User: This site asks a binder to satisfy the backbone hydrogen bonds of an exposed strand while covering the greasy face of a nearby helix. How does the starting design approach that?

The target, a bacterial glycosyl transferase family 4 domain-containing protein: MRILFIHQNFPGQFKHLAPALVGKGHSVTVMTMKKENAGWQGIRFVPYSAERRSTPGMHPWVIEFETKVIRGEALFRAALLLRQEGFYPDGVLSCRSGN

The starting minibinder, 94 residues long: GEGEEGEEIAIIVGQEELEDPPMRLAIERIVMLLRREIDPNTRLRAILIRADPDDPSRVTVREIEVEDEESLRRAFEEVVDSDYDIIAIVLRPQ

Predicted structure:
Amino acid sequence: MRILFIHQNFPGQFKHLAPALVGKGHSVTVMTMKKENAGWQGIRFVPYSAERRSTPGMHPWVIEFETKVIRGEALFRAALLLRQEGFYPDGVLSCRSGN
Amino acid sequence: GEGEEGEEIAIIVGQEELEDPPMRLAIERIVMLLRREIDPNTRLRAILIRADPDDPSRVTVREIEVEDEESLRRAFEEVVDSDYDIIAIVLRPQ
């Protein structure tokens, strides 16, 4: 099975689950904003980060919401890059011919 | 795909990721993107998991069939509203 964790500050609650799934022979990928992820054997990391800053001069409550939107956009863009790298099933070539 | 070609994909997300509506929307879009890229007939299941805080060996598991974006959104809402720890979205090609 291919497994994708989405967690802004990995590992958090996944510190035991993610390695356990690697130990069971699953493909484990993590999308995270955390910059330093060394020491995790068998885990592929896909970092995402804000590509732009919040708009200057906005009301503080609006800036907080915009920050979350920018993070969500960054997550989605990172997922598009992961798609280009062939995260999808690589064994479905016969499906292209009929499925 | 059909037959033995489809490897299952699981997307695993914690409650904290789903508490912010913009992050929830982004994750919803990722799930729907993956479904479209695999196969329009890809089956989705949502598996909601909550550990008993007094006995971590005891868990509550709720399975939901996800047929569309609306049912996915409802599953994500339930994670937050009913205080589940984790949701796994399982995509099975075919």

Expert: The binder's first strand pairs with the target's backbone at R2, L4 and I6. Its second helix lies along the target helix that runs from F65 to R83, and polar contacts border both regions. Every structure and outcome here is computed, not measured.

User: In the first round, how does E to L at position 37 alter the interaction?

Expert: The predicted interaction is enhanced. On the binder's second helix, E37 lies against target R83 and Y88 and forms a salt bridge with R83. Leucine gives up that bridge and sits against target Y88 and L93, which suggests that nonpolar contact is worth more here than the charge pair. This design becomes the running best.

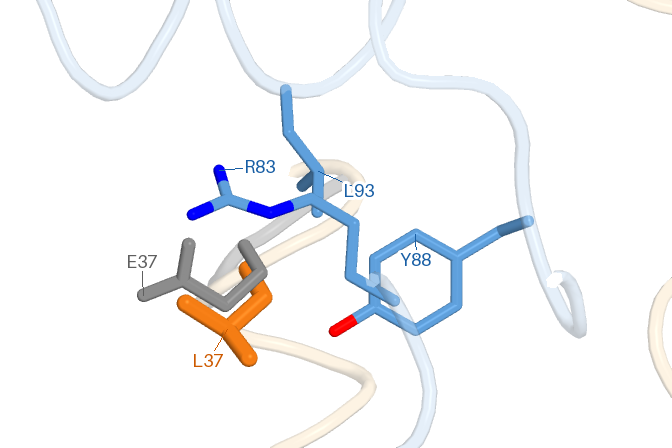
E to L at binder position 37 near target R83, Y88 and L93, with the old side chain gray, the new one orange and target residues blue. Only one of the repeated predictions is pictured each time, with dashes for its possible hydrogen bonds; the text goes by what most predictions agree on, which may be fewer bonds.

User: If we swap D to S at position 20, R to P at 29 and D to P at 85, does the binder hold on any differently?

Expert: Yes, it is predicted to hold far less well. Binder S20 still touches target K68 but loses the salt bridge, and P85 loses a backbone hydrogen bond to target Q13. Binder P29 keeps its contact with target F76, though proline may strain the helix. No single swap can be assigned the blame.

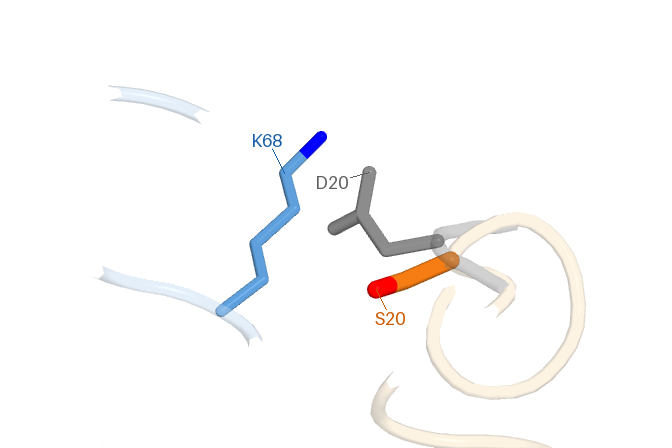
D to S at binder position 20, with target K68.

User: I'm tempted to drop E to K at position 7. Would I miss a better binder?

Expert: No, drop it; predicted binding declines. In a binder loop, E7 rests against target M1 and R2, forming a salt bridge with R2. Lysine finds no lasting contact, plausibly because the arginine repels it.

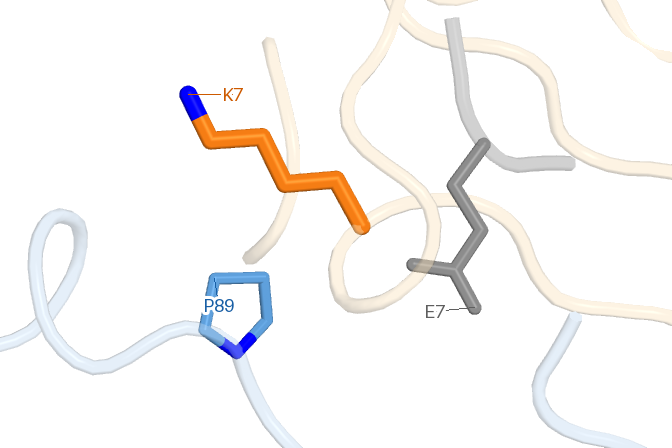
E to K at binder position 7, with target P89 and the old binder overlaid on the new pose.

User: Is R to M at position 29 an upgrade over the running best?

Expert: No, it's predicted to be a sideways move. Both side chains reach from the binder's second helix to target F76, so the contact probably depends little on charge. The binder keeps R29.

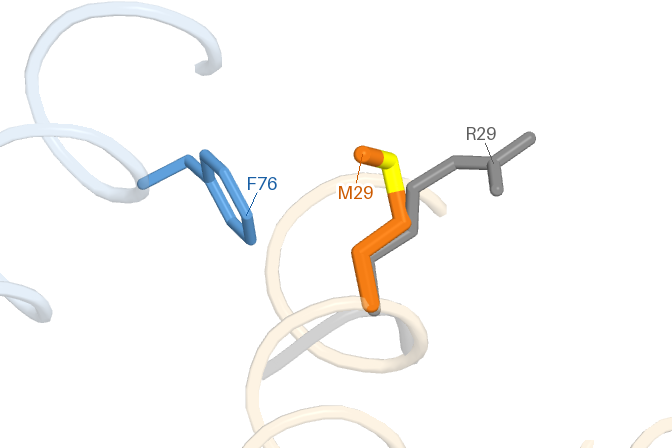
R to M at binder position 29, with target F76.

User: How do E to L at position 7, I to R at 27 and L to T at 37 alter the interaction?

Expert: The predicted interaction is greatly diminished. No reliable bound arrangement emerges, so the new contacts are unknown. Beforehand, binder E7 pairs with target R2, binder I27 touches target I6, and binder L37 meets target Y88 and L93. Burying a charge at 27 could be costly, but that swap isn't isolated.

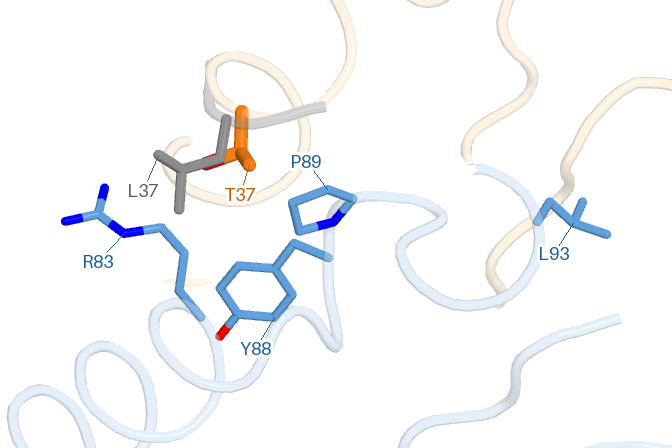
L to T at binder position 37, with target R83, Y88, P89 and L93.

User: With A to N at position 26, does the binder's hold change?

Expert: Yes, its modelled hold is far weaker. Binder A26 sits against target G72, where the helices approach closely. Asparagine keeps that contact, but binder E16 loses its hydrogen bond to target H7, and binder E17 no longer nestles against target Q8. The larger polar group probably fits the narrow gap poorly.

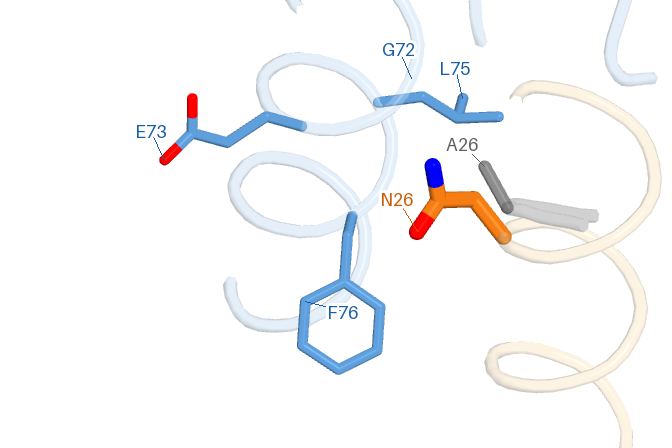
A to N at binder position 26, with target G72, E73, L75 and F76.

User: Would leaving out E to R at position 8 mean missing a better binder?

Expert: No, predicted binding falls sharply. Either residue in this binder loop touches target M1 and pairs with the backbone of target R2, so the local contacts don't explain it. The losses appear elsewhere, at target Q8, Q13 and G72.

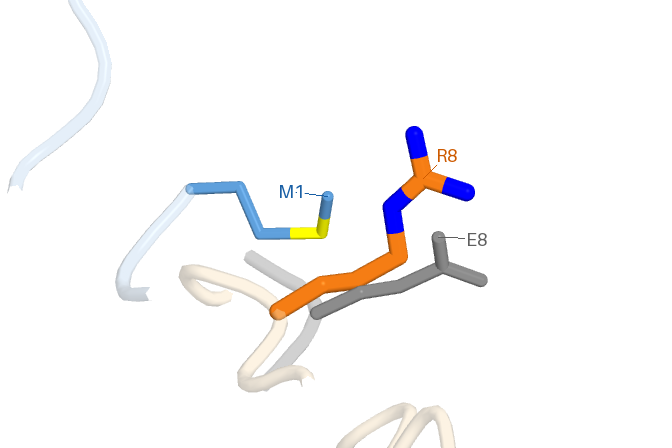
E to R at binder position 8, with target M1.

User: Is M to W at position 23 an upgrade?

Expert: No, it's a large predicted downgrade. On the binder's second helix, M23 lies against target R71 and G72. Tryptophan reaches target Q8, Y48 and L75 instead, while binder E17 loses its close fit against Q8. The bulky ring may be crowding a useful neighbor.

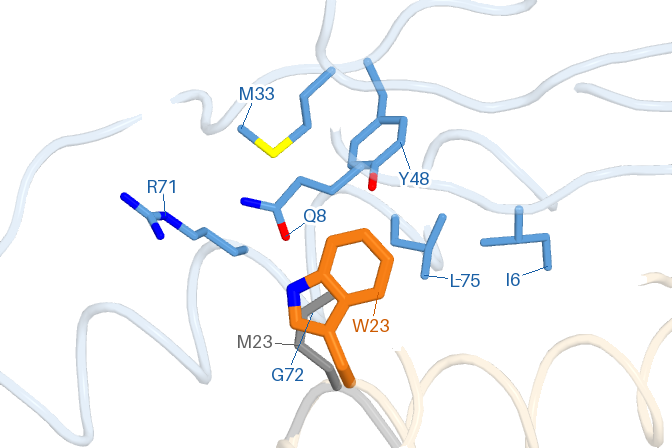
M to W at binder position 23, with target residues including Q8, Y48, R71, G72 and L75.

User: How does a round of E to P at position 8, Q to R at 15 and R to P at 36 alter the interaction?

Expert: The computed interaction is enhanced, and all three swaps join L37 in the running best. Binder P8 keeps the contact with target M1 and the backbone bond to target R2. Binder R15 loses a glancing touch on target Q13, while binder P36 just grazes target R83, where the arginine had no stable contact.

Elsewhere, binder V13 and L33 gain contacts with target I6 and A79 respectively, and binder E7 trades its salt bridge to target R2 for a backbone hydrogen bond. Contacts with target H7 and Y88 thin out. Proline at 8 might stiffen the loop leading into the paired strand, but the credit belongs to the trio.

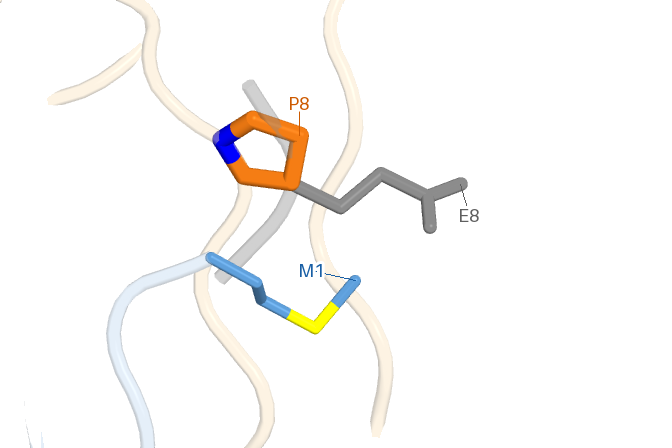
E to P at binder position 8, with target M1.

User: If we swap E to L at position 4, does the binder hold on differently?

Expert: Not really; the predicted hold is much as before. Binder E4 makes a backbone hydrogen bond to target Y88, whereas leucine only brushes target R2. That loop bond seems dispensable, but the swap isn't kept.

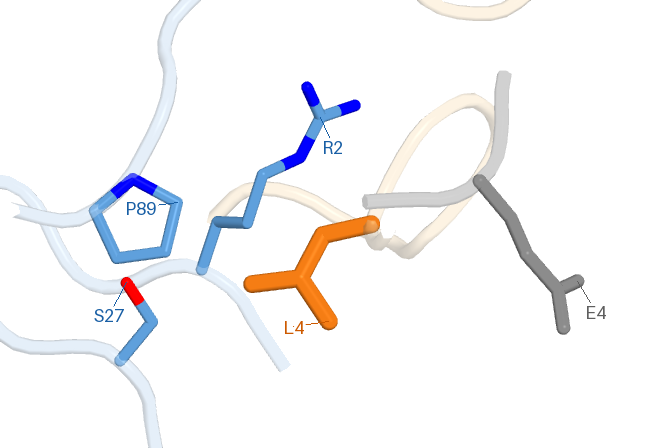
E to L at binder position 4, with target R2, S27 and P89.

User: I'm tempted to skip V to Y at position 59. Would I miss a better binder?

Expert: No, it's expected to bind about the same. Neither residue on the binder's third strand keeps in touch with the target. Binder E16 regains its hydrogen bond to target H7, without evident benefit.

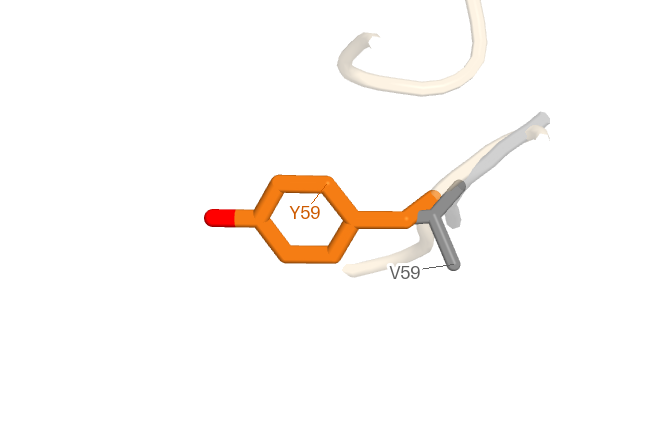
V to Y at binder position 59, with no target residue near enough to draw.

User: Is I to P at position 30 an upgrade over the running best?

Expert: No, it's a steep downgrade in predicted binding. Binder I30 spans both parts of the site, touching target I6 on the strand and L75, F76 and A79 on the helix. Proline loses I6, the binder shifts, and its M23 leaves target R71 and G72. Shorter reach and a distorted helix could both contribute.

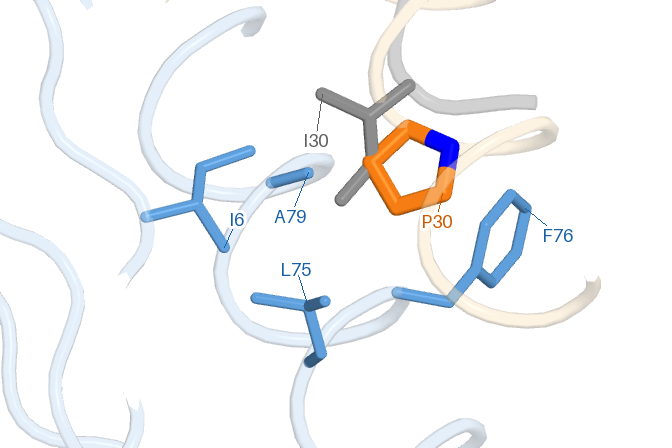
I to P at binder position 30, with target I6, L75, F76 and A79.

User: What does A to M at position 10 do to the interaction?

Expert: It leaves the predicted interaction essentially unaltered. Methionine adds contacts with target M1 and I3 and keeps the backbone bonds to target R2 and L4. This strand position seems to work mainly through its backbone, and the binder retains A10.

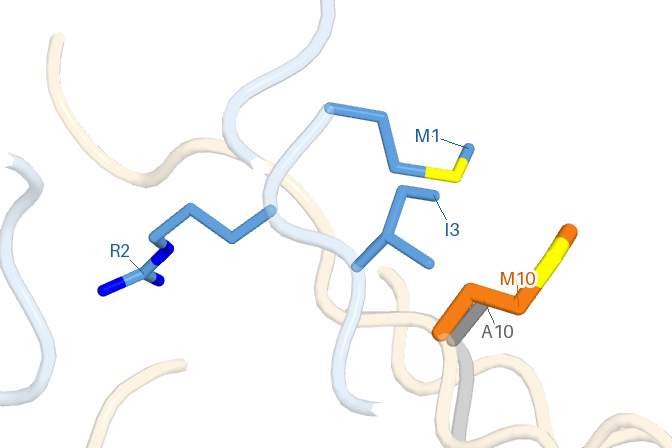
A to M at binder position 10, with target M1, R2 and I3.

User: Does the hold change with E to V at position 2, E to N at 17 and P to Y at 22?

Expert: Yes, the binder is predicted to lose much of its hold. Its position 2, previously free, just brushes target S27. Binder N17 keeps a hydrogen bond to the backbone of target Q8 but loses the one to H7. Binder Y22 meets target F65, K68 and V69 as proline does, yet nearby binder D20 loses its salt bridge to K68. Either lost link could matter; this round can't separate them.

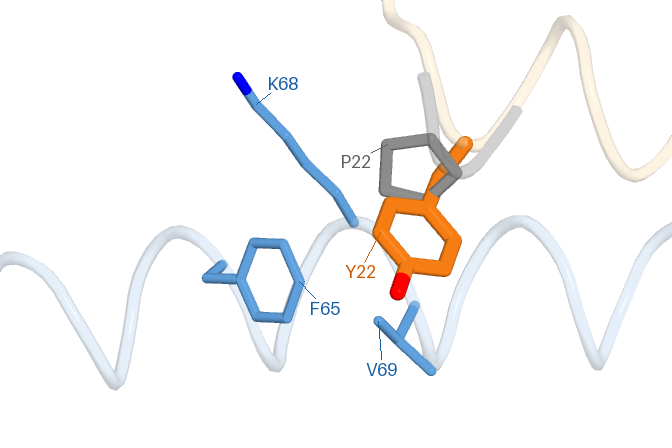
P to Y at binder position 22, with target F65, K68 and V69.

User: Suppose I drop the variant with P to T at position 8, E to L at 16 and L to I at 33. Am I missing a better binder?

Expert: No, drop it; computed binding is far worse. Binder T8 keeps proline's contacts, but the adjacent E7 loses its grip on target M1 and its backbone bond to target R2. Binder L16 loses a faint touch on target H7, and binder I33 keeps target F76, A79 and L80 but misses R83. Both ends of the interface may loosen, though no swap is tested alone.

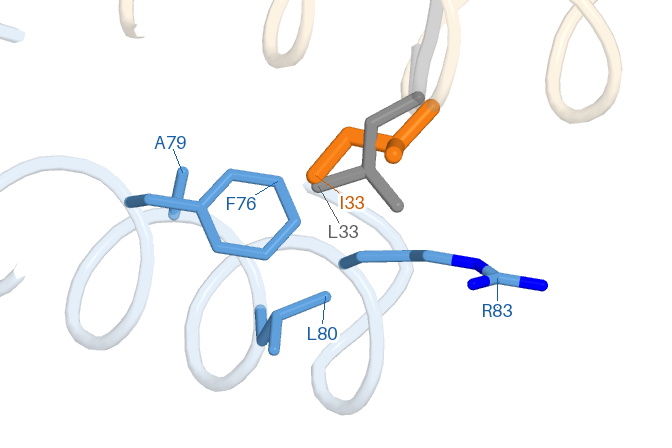
L to I at binder position 33, with target F76, A79, L80 and R83.

User: Is E to K at position 5 an upgrade?

Expert: No, the prediction is a sideways move. Neither residue in this binder loop has a persistent target partner, which may be why reversing the charge matters so little.

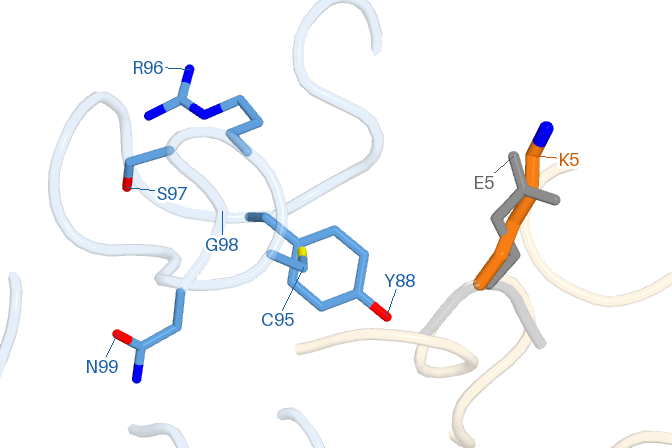
E to K at binder position 5, with target Y88 and C95 through N99.

User: How does E to K at position 17 alter the interaction?

Expert: The modelled interaction is severely diminished. From the binder's first helix, E17 hydrogen bonds to target H7 and the backbone of Q8. Lysine only skims target I6, Q8 and Y48, the binder shifts, and its I30 loses target I6. A likely reason is that lysine's charged amine cannot accept hydrogen bonds as glutamate does.

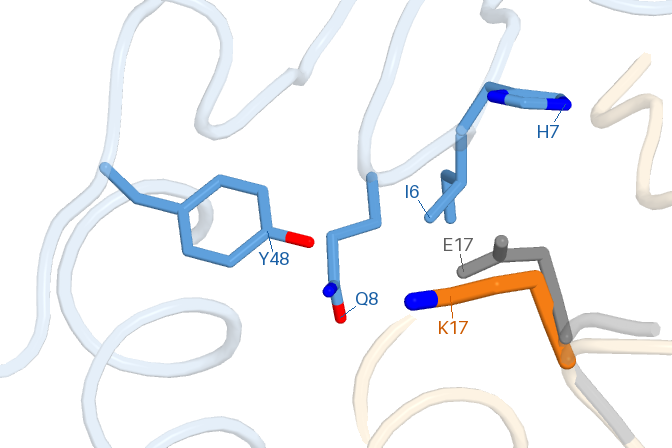
E to K at binder position 17, with target I6, H7, Q8 and Y48.

User: If we swap E to L at position 2, does the binder hold on any differently?

Expert: Not really; the expected hold is about the same. Near the tip of the binder chain, neither side chain settles on the target, so the running best stands.

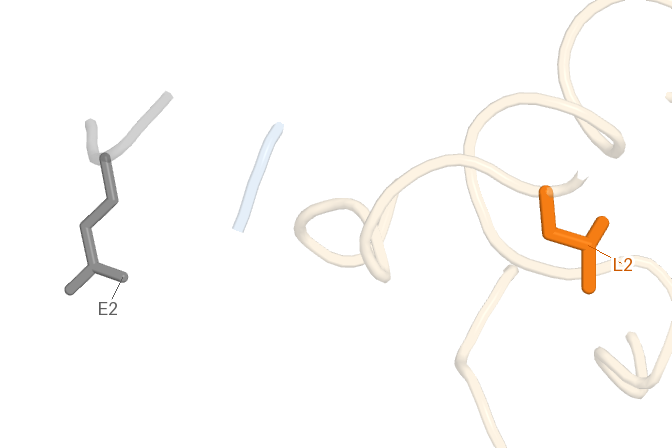
E to L at binder position 2, with the old binder overlaid on the new pose and no target residue near enough to draw.

User: Which design is best overall?

Expert: It carries E to P at position 8, Q to R at 15, R to P at 36 and E to L at 37. It is predicted to bind far better than the start, with a confidently modelled interface.

Its sequence: GEGEEGEPIAIIVGREELEDPPMRLAIERIVMLLRPLIDPNTRLRAILIRADPDDPSRVTVREIEVEDEESLRRAFEEVVDSDYDIIAIVLRPQ

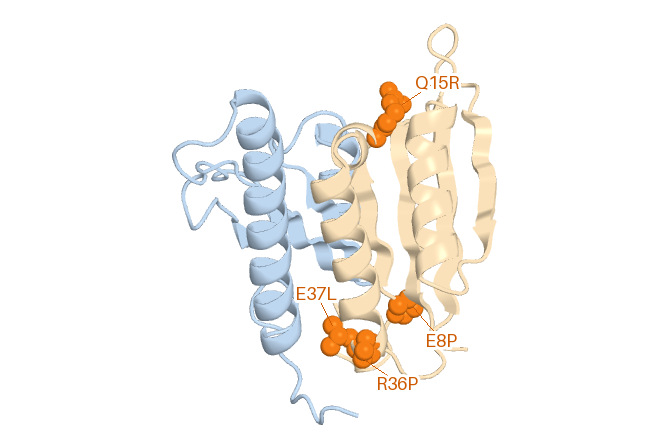
The whole final complex, with the target pale blue, the binder pale orange and side chains that differ from the start as orange spheres.

User: What does this target want from a binder?

Expert: The predictions favor backbone pairing from binder positions 8, 10 and 12 to target R2, L4 and I6, supported by nonpolar side chains at 9 and 11 to 13. Proline suits position 8, at least alongside its companion swaps.

On the binder's second helix, they favor flexible methionine at 23, small alanine at 26 opposite target G72, isoleucine at 30 bridging strand and helix, and leucine at 37. Binder I27 and L33 fill out that face, though neither is varied alone. Among polar contacts, binder E17 at target H7 and Q8 has the strongest support, followed by binder E7 beside target R2. The case for binder D20 at target K68 rests on combined swaps.

The predictions argue against a bulky ring at 23, a larger polar group at 26, proline at 30, and positive charge at 7, 8 or 17. The single swaps at 2, 4, 5, 10, 29 and 59 barely change computed binding, even where they add contacts.